Scientist: How does the starting nanobody sit on its target, an archaeal nitroreductase?

The target is: MKSDELNEMQREAEEKREPDYDISPMFIHRWSPRALGRDMEEDELKALFEAARWAPSSYNNQSWRFIYSTYEDEEFEEFVGLLDEFNESWAEPSYALIVLASKTTFDHNGEPSVTHSFDTGSAWENLALEAASRGLVAHGMQGFDYEKAKEVLDIPEEFEVEAMIAVGSKEDESQLPEDARVEPNGRKSMDEIVSRGSFDF

The starting binder is: EVQLVESGGGLVQAGESLRLSCAASGSIANAYLVGWYRQPPGKQREGVAAIFIDGKIYYAESVKGRFAISKANAKNTVYLQMNSLRPEDTAVYYCKVQLGKKSYWGQGTQVTVSS

Modelled complex:
């Protein structure tokens, strides 16, 4: 992490979040703003994909597939058309939209991979952490038409669509209608997500 | 597999009201989205109103203050109350329900508003 200066995204996160244990601040700094802009370069987007590429996976199967379009591409309008109306209203100004899919089978034997979604989530999180470290936003969404995404992108049956991701520069949330604005959220207590020795939640 | 059946459309005069209903063949309580869309003559289908699982409600700007969406989970039914209707509200209205990764659509019901 460069210098003692926090970017705007990191400052907003630290105002709302305080970890109970001593951890890398990178985990506190990542959150999902909705005010996105287009003040970034394609090489920065490629760096986010590079971070994703280094995620772990069962048998190193690397099930994640990122299909993207930037706002300059002809296909961008089609990607926007996958979003539901609420998400479209705030995500359309983004630099890029990504459809994230996972390969449901192992490369080495063709059998079903029970971890394909889990592994793909690891790549997503790497991407999001790298974005936050650069003062960029990566916002994952379920509010889109999964079936249309498979049809529009000719995604084969072997792959499952997991999420869409909006990527862009961080903008002030005040540019959004009040009901669309977000701020860094909290987390459940340790006892709600961790149990020693048995399922106790 | 959920089937959706819209009803309540028809021919009305400007300024009048209509109430659309959408009966679902299964539970809509855990739907990510329940909503209404419309396709005006010669135009693409557009969103009108939606209720999201977190309780947020969306309205298209053109219908805010005139239309009200609601749902009755116990009846697996989504409603659209349309007041102060205008000729430009003329369209086929479709119900949509998104459950997980699947989206379901109704067959549509015609609403025609004459001046």

Colleague: The structures and outcomes are all computed, not measured, with each substitution's effect inferred from a predicted interface. Numbering runs sequentially along each chain, without an antibody scheme.

In the binder's CDR3, K101 rests against target Y146, forms salt bridges with E160 and E162, and hydrogen-bonds to the V161 backbone. Binder K102 pairs with target E147, and binder Q98 hydrogen-bonds to the backbone of target F144. In CDR1, Y32 lies against target Q142 and G143. In CDR2, F52 meets target D84 and F86, Y58 meets target E85, and K56 sits near the similarly charged target R34. Framework Y37 hydrogen-bonds to target E85.

Each round is compared with the reference, meaning the best design so far.

Scientist: Are F52H and K101E tolerated without loss of affinity?

Colleague: No, a large loss is predicted. The binder has no reliable placement, so its new contacts are unknown. Glutamate at 101 would face target E160 and E162, plausibly turning attraction into repulsion, though the more polar histidine at 52 may contribute.

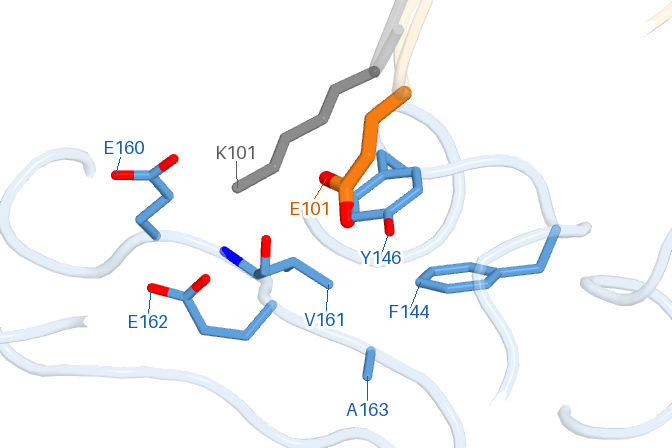
K101E is overlaid on the earlier pose, with the old side chain gray, the new one orange, and target residues including Y146, E160 and E162 blue. Only one of the repeated predictions is pictured each time, with dashes for its possible hydrogen bonds; the description keeps to bonds found in a majority of the models.

Scientist: After Y32F and F52V, how well does this binder bind?

Colleague: Probably about as well as before, so the reference stays. Binder F32 still lies against target Q142 and G143, suggesting the hydroxyl is dispensable. The smaller V52 loses target D84 and only grazes F86.

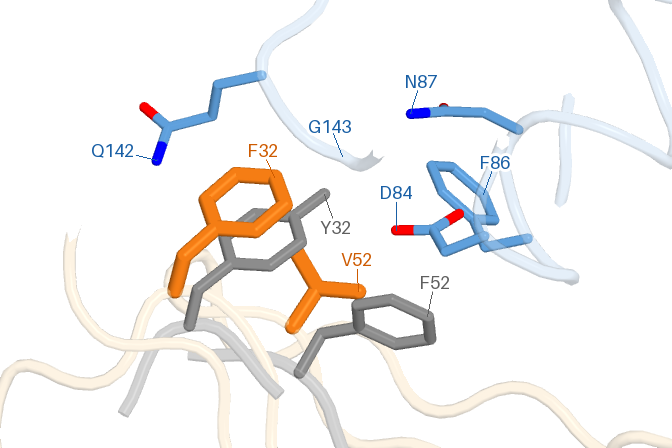
Y32F and F52V are shown with target D84, F86, Q142 and G143.

Scientist: What about K101L with K102R? Worth it?

Colleague: Probably not; binding is predicted to fall sharply. No dependable pose emerges. Arginine keeps the charge that paired with target E147, whereas leucine cannot form the salt bridges to target E160 and E162, making K101L the likelier cause.

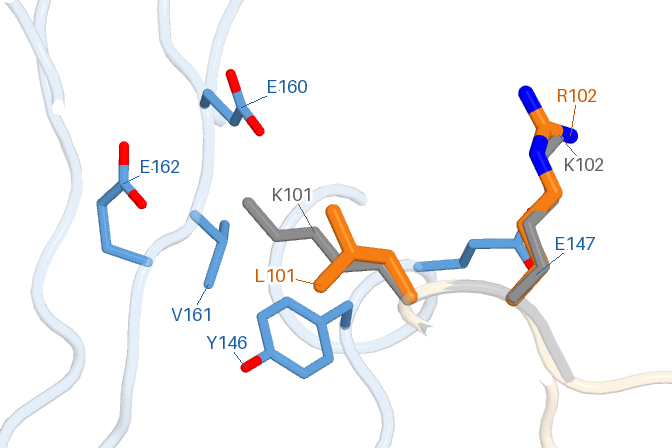
K101L and K102R are overlaid on the earlier pose with target E147, E160 and E162.

Scientist: Can the binder take Y32H and K56I without losing affinity?

Colleague: Yes, predicted affinity is about unchanged, and neither is kept. Binder H32 retains target Q142 and G143 and adds a hydrogen bond to D84. Binder I56 removes the positive charge near target R34 and leans on F86. These contacts look helpful and don't explain the lack of gain.

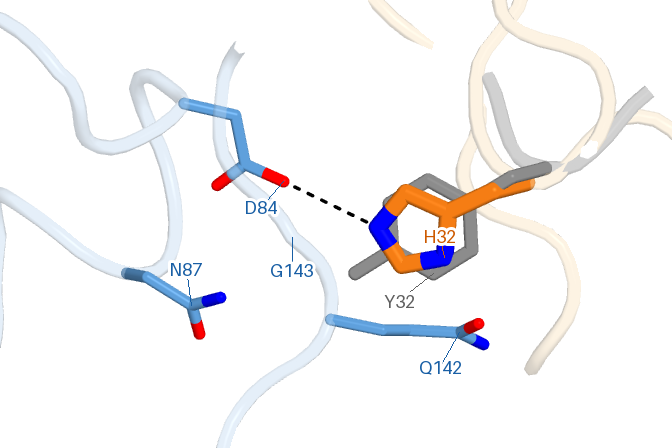
Y32H is shown with target D84, Q142 and G143.

Scientist: How well does it bind with K56W and K101M?

Colleague: Probably less well than the reference. Its placement is uncertain. Methionine resembles lysine in length but has no charge for target E160 and E162, although the bulky tryptophan at 56 could also be responsible.

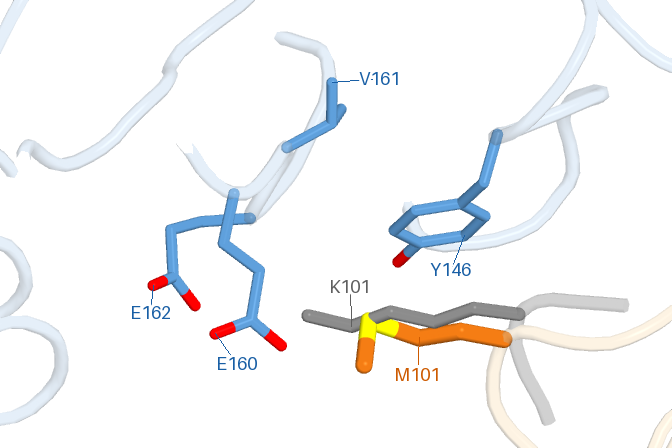
K101M is shown with target Y146, E160 and E162.

Scientist: Would Y32L and S103D be worth making?

Colleague: Probably not; weaker binding is predicted, with no trustworthy pose. Leucine removes the flat ring that lay against target Q142 and G143. Binder S103 brushed target D145 and E147, so aspartate there may be repelled. Either could matter.

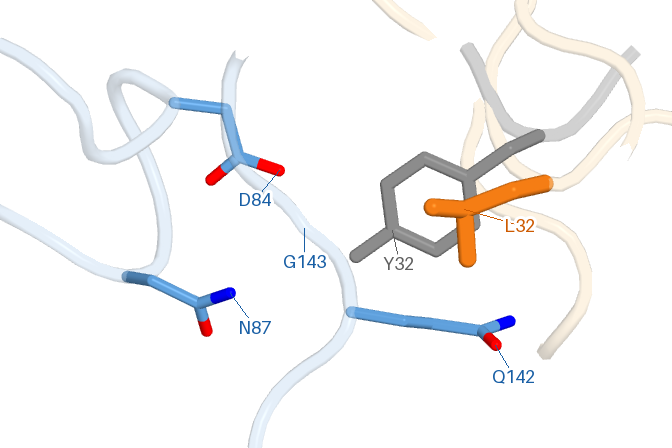
Y32L is shown with target D84, Q142 and G143.

Scientist: Does affinity hold with L33K and S103Y?

Colleague: No, it is predicted to drop steeply. Binder L33 only skimmed target D84, and binder S103 had similarly light contacts. Added charge or bulk might disturb the loops, but without a credible pose the contacts don't explain the loss.

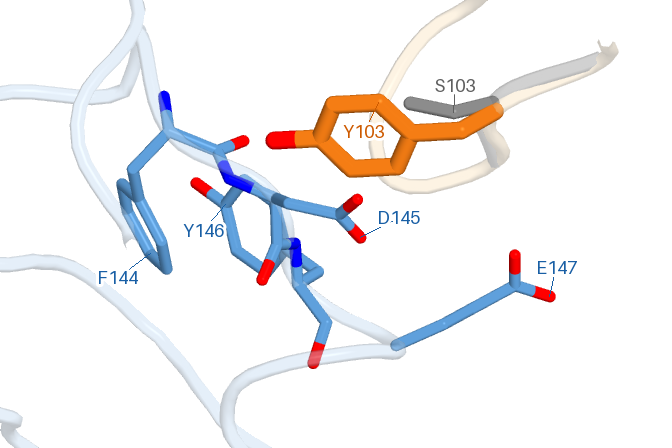
S103Y is overlaid on the earlier pose with target F144, D145, Y146 and E147.

Scientist: After L33M and F52V, how does it bind?

Colleague: Probably about as well as before, leaving the starting design as the reference. Binder M33 makes no lasting contact, while V52 rests on target F86 without reaching D84. Again, position 52 seems not to need a ring.

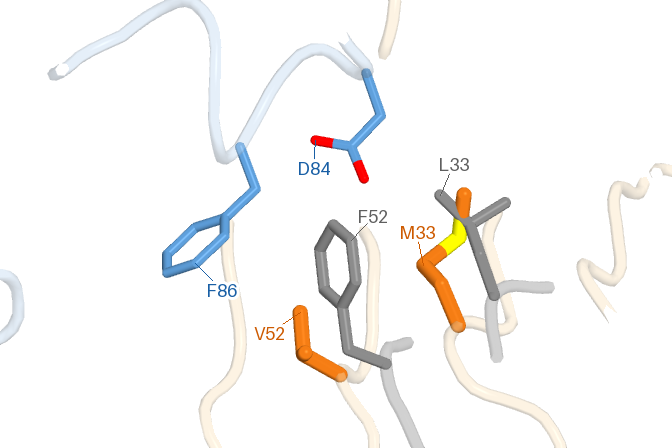
F52V and L33M are shown with target D84 and F86.

Scientist: Is a round with K96G and Q98H worth it?

Colleague: Probably, yes. A large gain in binding is predicted, and this becomes the reference. Binder position 96 has no steady contact before or after. H98 trades the bond to the target F144 backbone for packing and a hydrogen bond with target D84. In the framework, Y37 also gains both kinds of contact with target D84, and binder R45 forms a salt bridge with target E85. Fuller engagement of this acidic pair may explain the gain, but neither substitution can be credited alone.

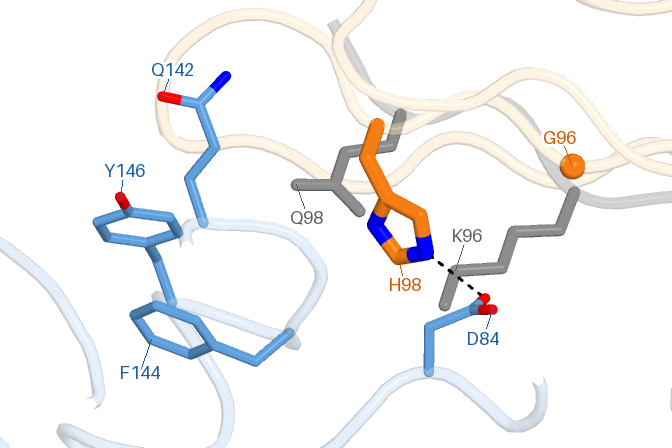
Q98H and K96G are shown with target D84, Q142 and F144.

Scientist: Are K56E and Y58M tolerated?

Colleague: Yes, and predicted affinity even improves, so both carry forward. In the reference, binder K56 hydrogen-bonds to the backbone of target R181; E56 instead forms a salt bridge with target R34. Binder M58 sits against target F86 and A180 as the tyrosine did, while binder L33 and F52 lose their packing against F86. The new charge pair is a plausible cause, though methionine's flexibility may also help.

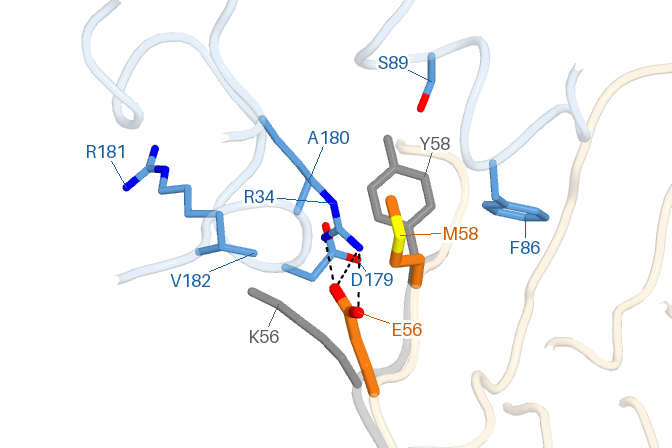
Y58M and K56E are shown with target R34, F86, A180 and R181.

Scientist: With H98Y and S103G, how well does it bind?

Colleague: Probably less well, so neither is kept. Binder Y98 preserves the contacts with target D84 and adds packing against G143 and F144, while binder G103 loses serine's light touch on target F144 and D145. The contacts don't readily explain the decline; glycine may loosen the loop, or tyrosine may crowd it.

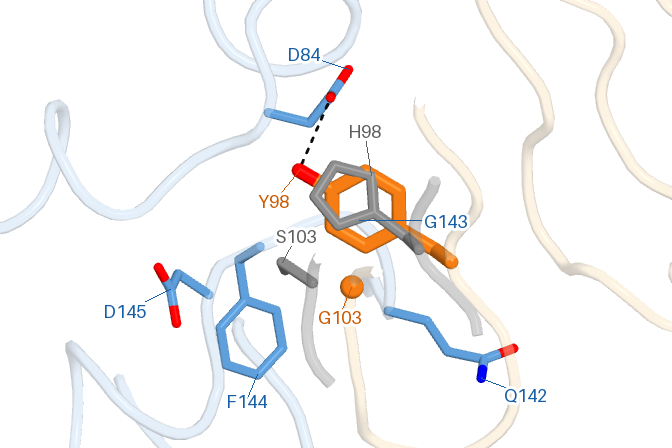
H98Y and S103G are shown with target D84, G143, F144 and D145.

Scientist: What about G96K and H98Q, restoring the original residues? Worth it?

Colleague: Probably, yes. Stronger binding is predicted, making this the reference. Where glycine had no steady contact, binder K96 now forms a salt bridge with target D84, which it lacked at the start. Binder Q98 gives up histidine's hold on D84 and hydrogen-bonds to the backbone of target Q142. Both removing and restoring this pair are favored in their own rounds, which suggests that E56 and M58 change how the binder sits and what suits CDR3.

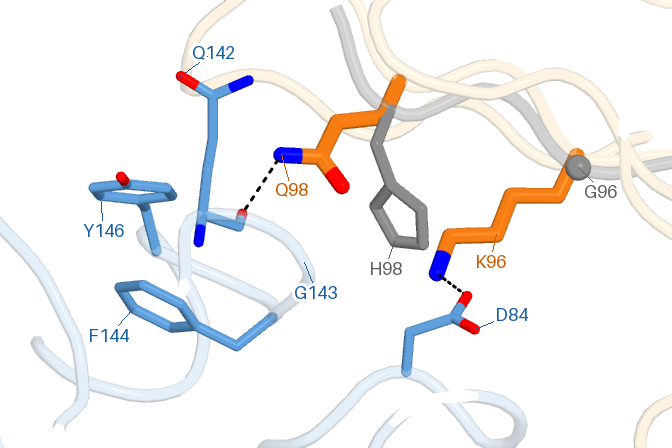
H98Q and G96K are shown with target D84, Q142 and F144.

Scientist: Are F52L and E56R tolerated without loss of affinity?

Colleague: No, a large loss is expected. Binder R56 replaces the salt bridge to target R34 with a nearby like charge. Binder L52 loses the faint contact with target F86, and binder E61 comes away from target P177. Repulsion is a likely cause, though F52L may share responsibility.

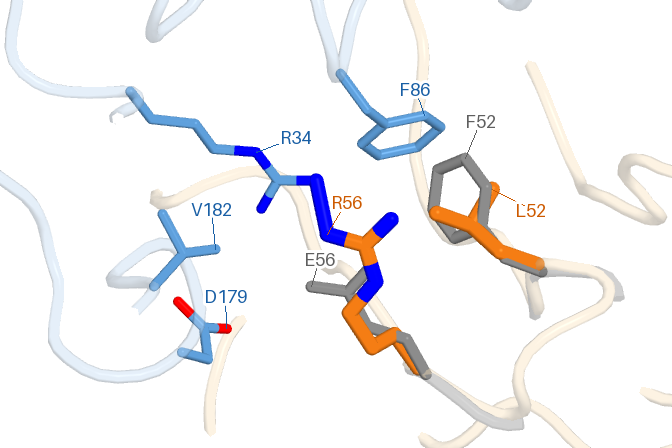
E56R and F52L are shown with target R34 and F86.

Scientist: After F52L and K101L, how well does it bind?

Colleague: Probably far less well than the reference. The pose is unresolved. Binder F52 only grazed target F86, whereas K101 engaged target Y146, E160, V161 and E162, so losing the lysine seems more serious, although this round doesn't isolate it.

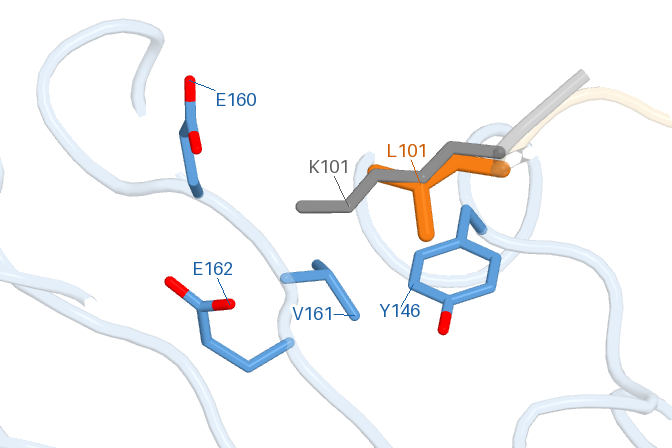
K101L is overlaid on the earlier pose with target Y146, E160, V161 and E162.

Scientist: Are Y32F and G100R worth making?

Colleague: Not for binding; no real change is expected, and the reference stays. Binder F32 again keeps the packing against target Q142 and G143. Binder G100 brushed target Y146, and arginine finds no steady partner, so simply adding positive charge to this loop seems insufficient.

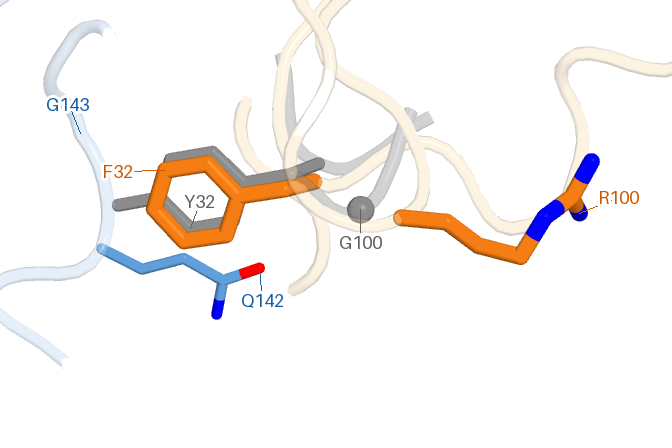
Y32F and G100R are shown with target Q142 and G143.

Scientist: Can it tolerate Q98Y and K101N?

Colleague: No, predicted affinity falls greatly, and the binder cannot be placed reliably. Asparagine is polar but short and neutral, so it cannot replace lysine's salt bridges to target E160 and E162. Tyrosine at 98 may also disrupt the bond to the target Q142 backbone.

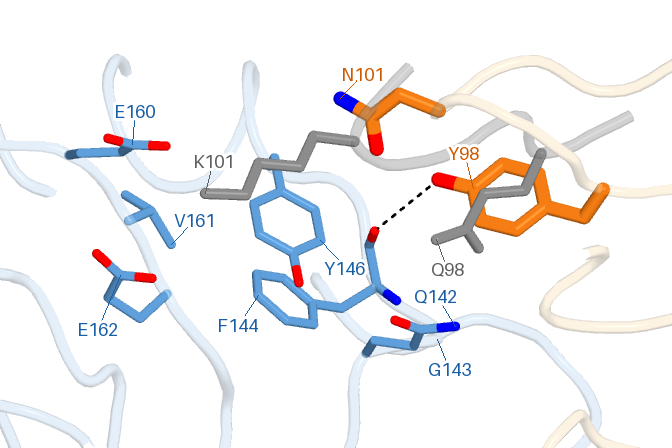
K101N and Q98Y are shown with target Q142, Y146, E160 and E162.

Scientist: Which design comes out best overall?

Colleague: The starting nanobody with just K56E and Y58M, which is predicted to bind far better than the start and has a confidently modelled interface.

Its sequence is: EVQLVESGGGLVQAGESLRLSCAASGSIANAYLVGWYRQPPGKQREGVAAIFIDGEIMYAESVKGRFAISKANAKNTVYLQMNSLRPEDTAVYYCKVQLGKKSYWGQGTQVTVSS

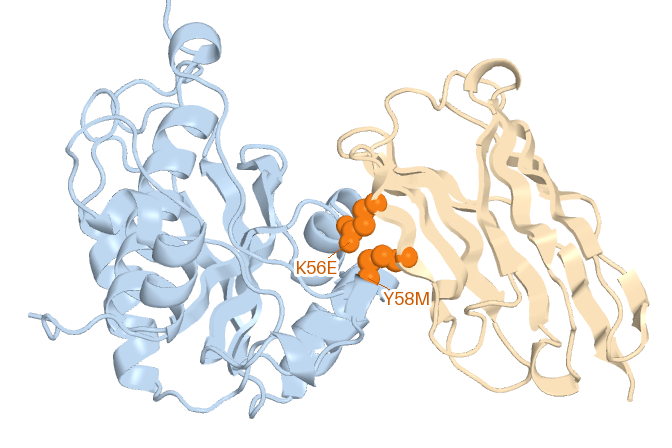
The whole final complex shows the target in pale blue and the binder in pale orange, with the K56E and Y58M side chains as orange spheres.

Scientist: What does this target want from a binder?

Colleague: The predictions favor charges matched to local partners. Binder K101 pairs with target E160 and E162, K102 with target E147, K96 with target D84, R45 with target E85, and K64 with target D179. Binder position 56 faces target R34, and there an acidic side chain is favored.

Around those pairs, the favored design has a ring at binder 32 against target Q142 and G143, where tyrosine, phenylalanine and histidine all appear acceptable. Binder Y37, A50 and M58 provide packing around target F86, and binder Q98 supplies a hydrogen bond to the target backbone. Positions 96 and 98 are best judged together, and reconsidered after CDR2 changes.

The predictions argue against replacing binder K101, since every variant lacking it fares worse, and against arginine at 56. Tyrosine at 98, leucine at 32 or 52, and substitutions at 103 also appear only in disfavored designs. All substitutions come in pairs, so each single-position preference remains an inference.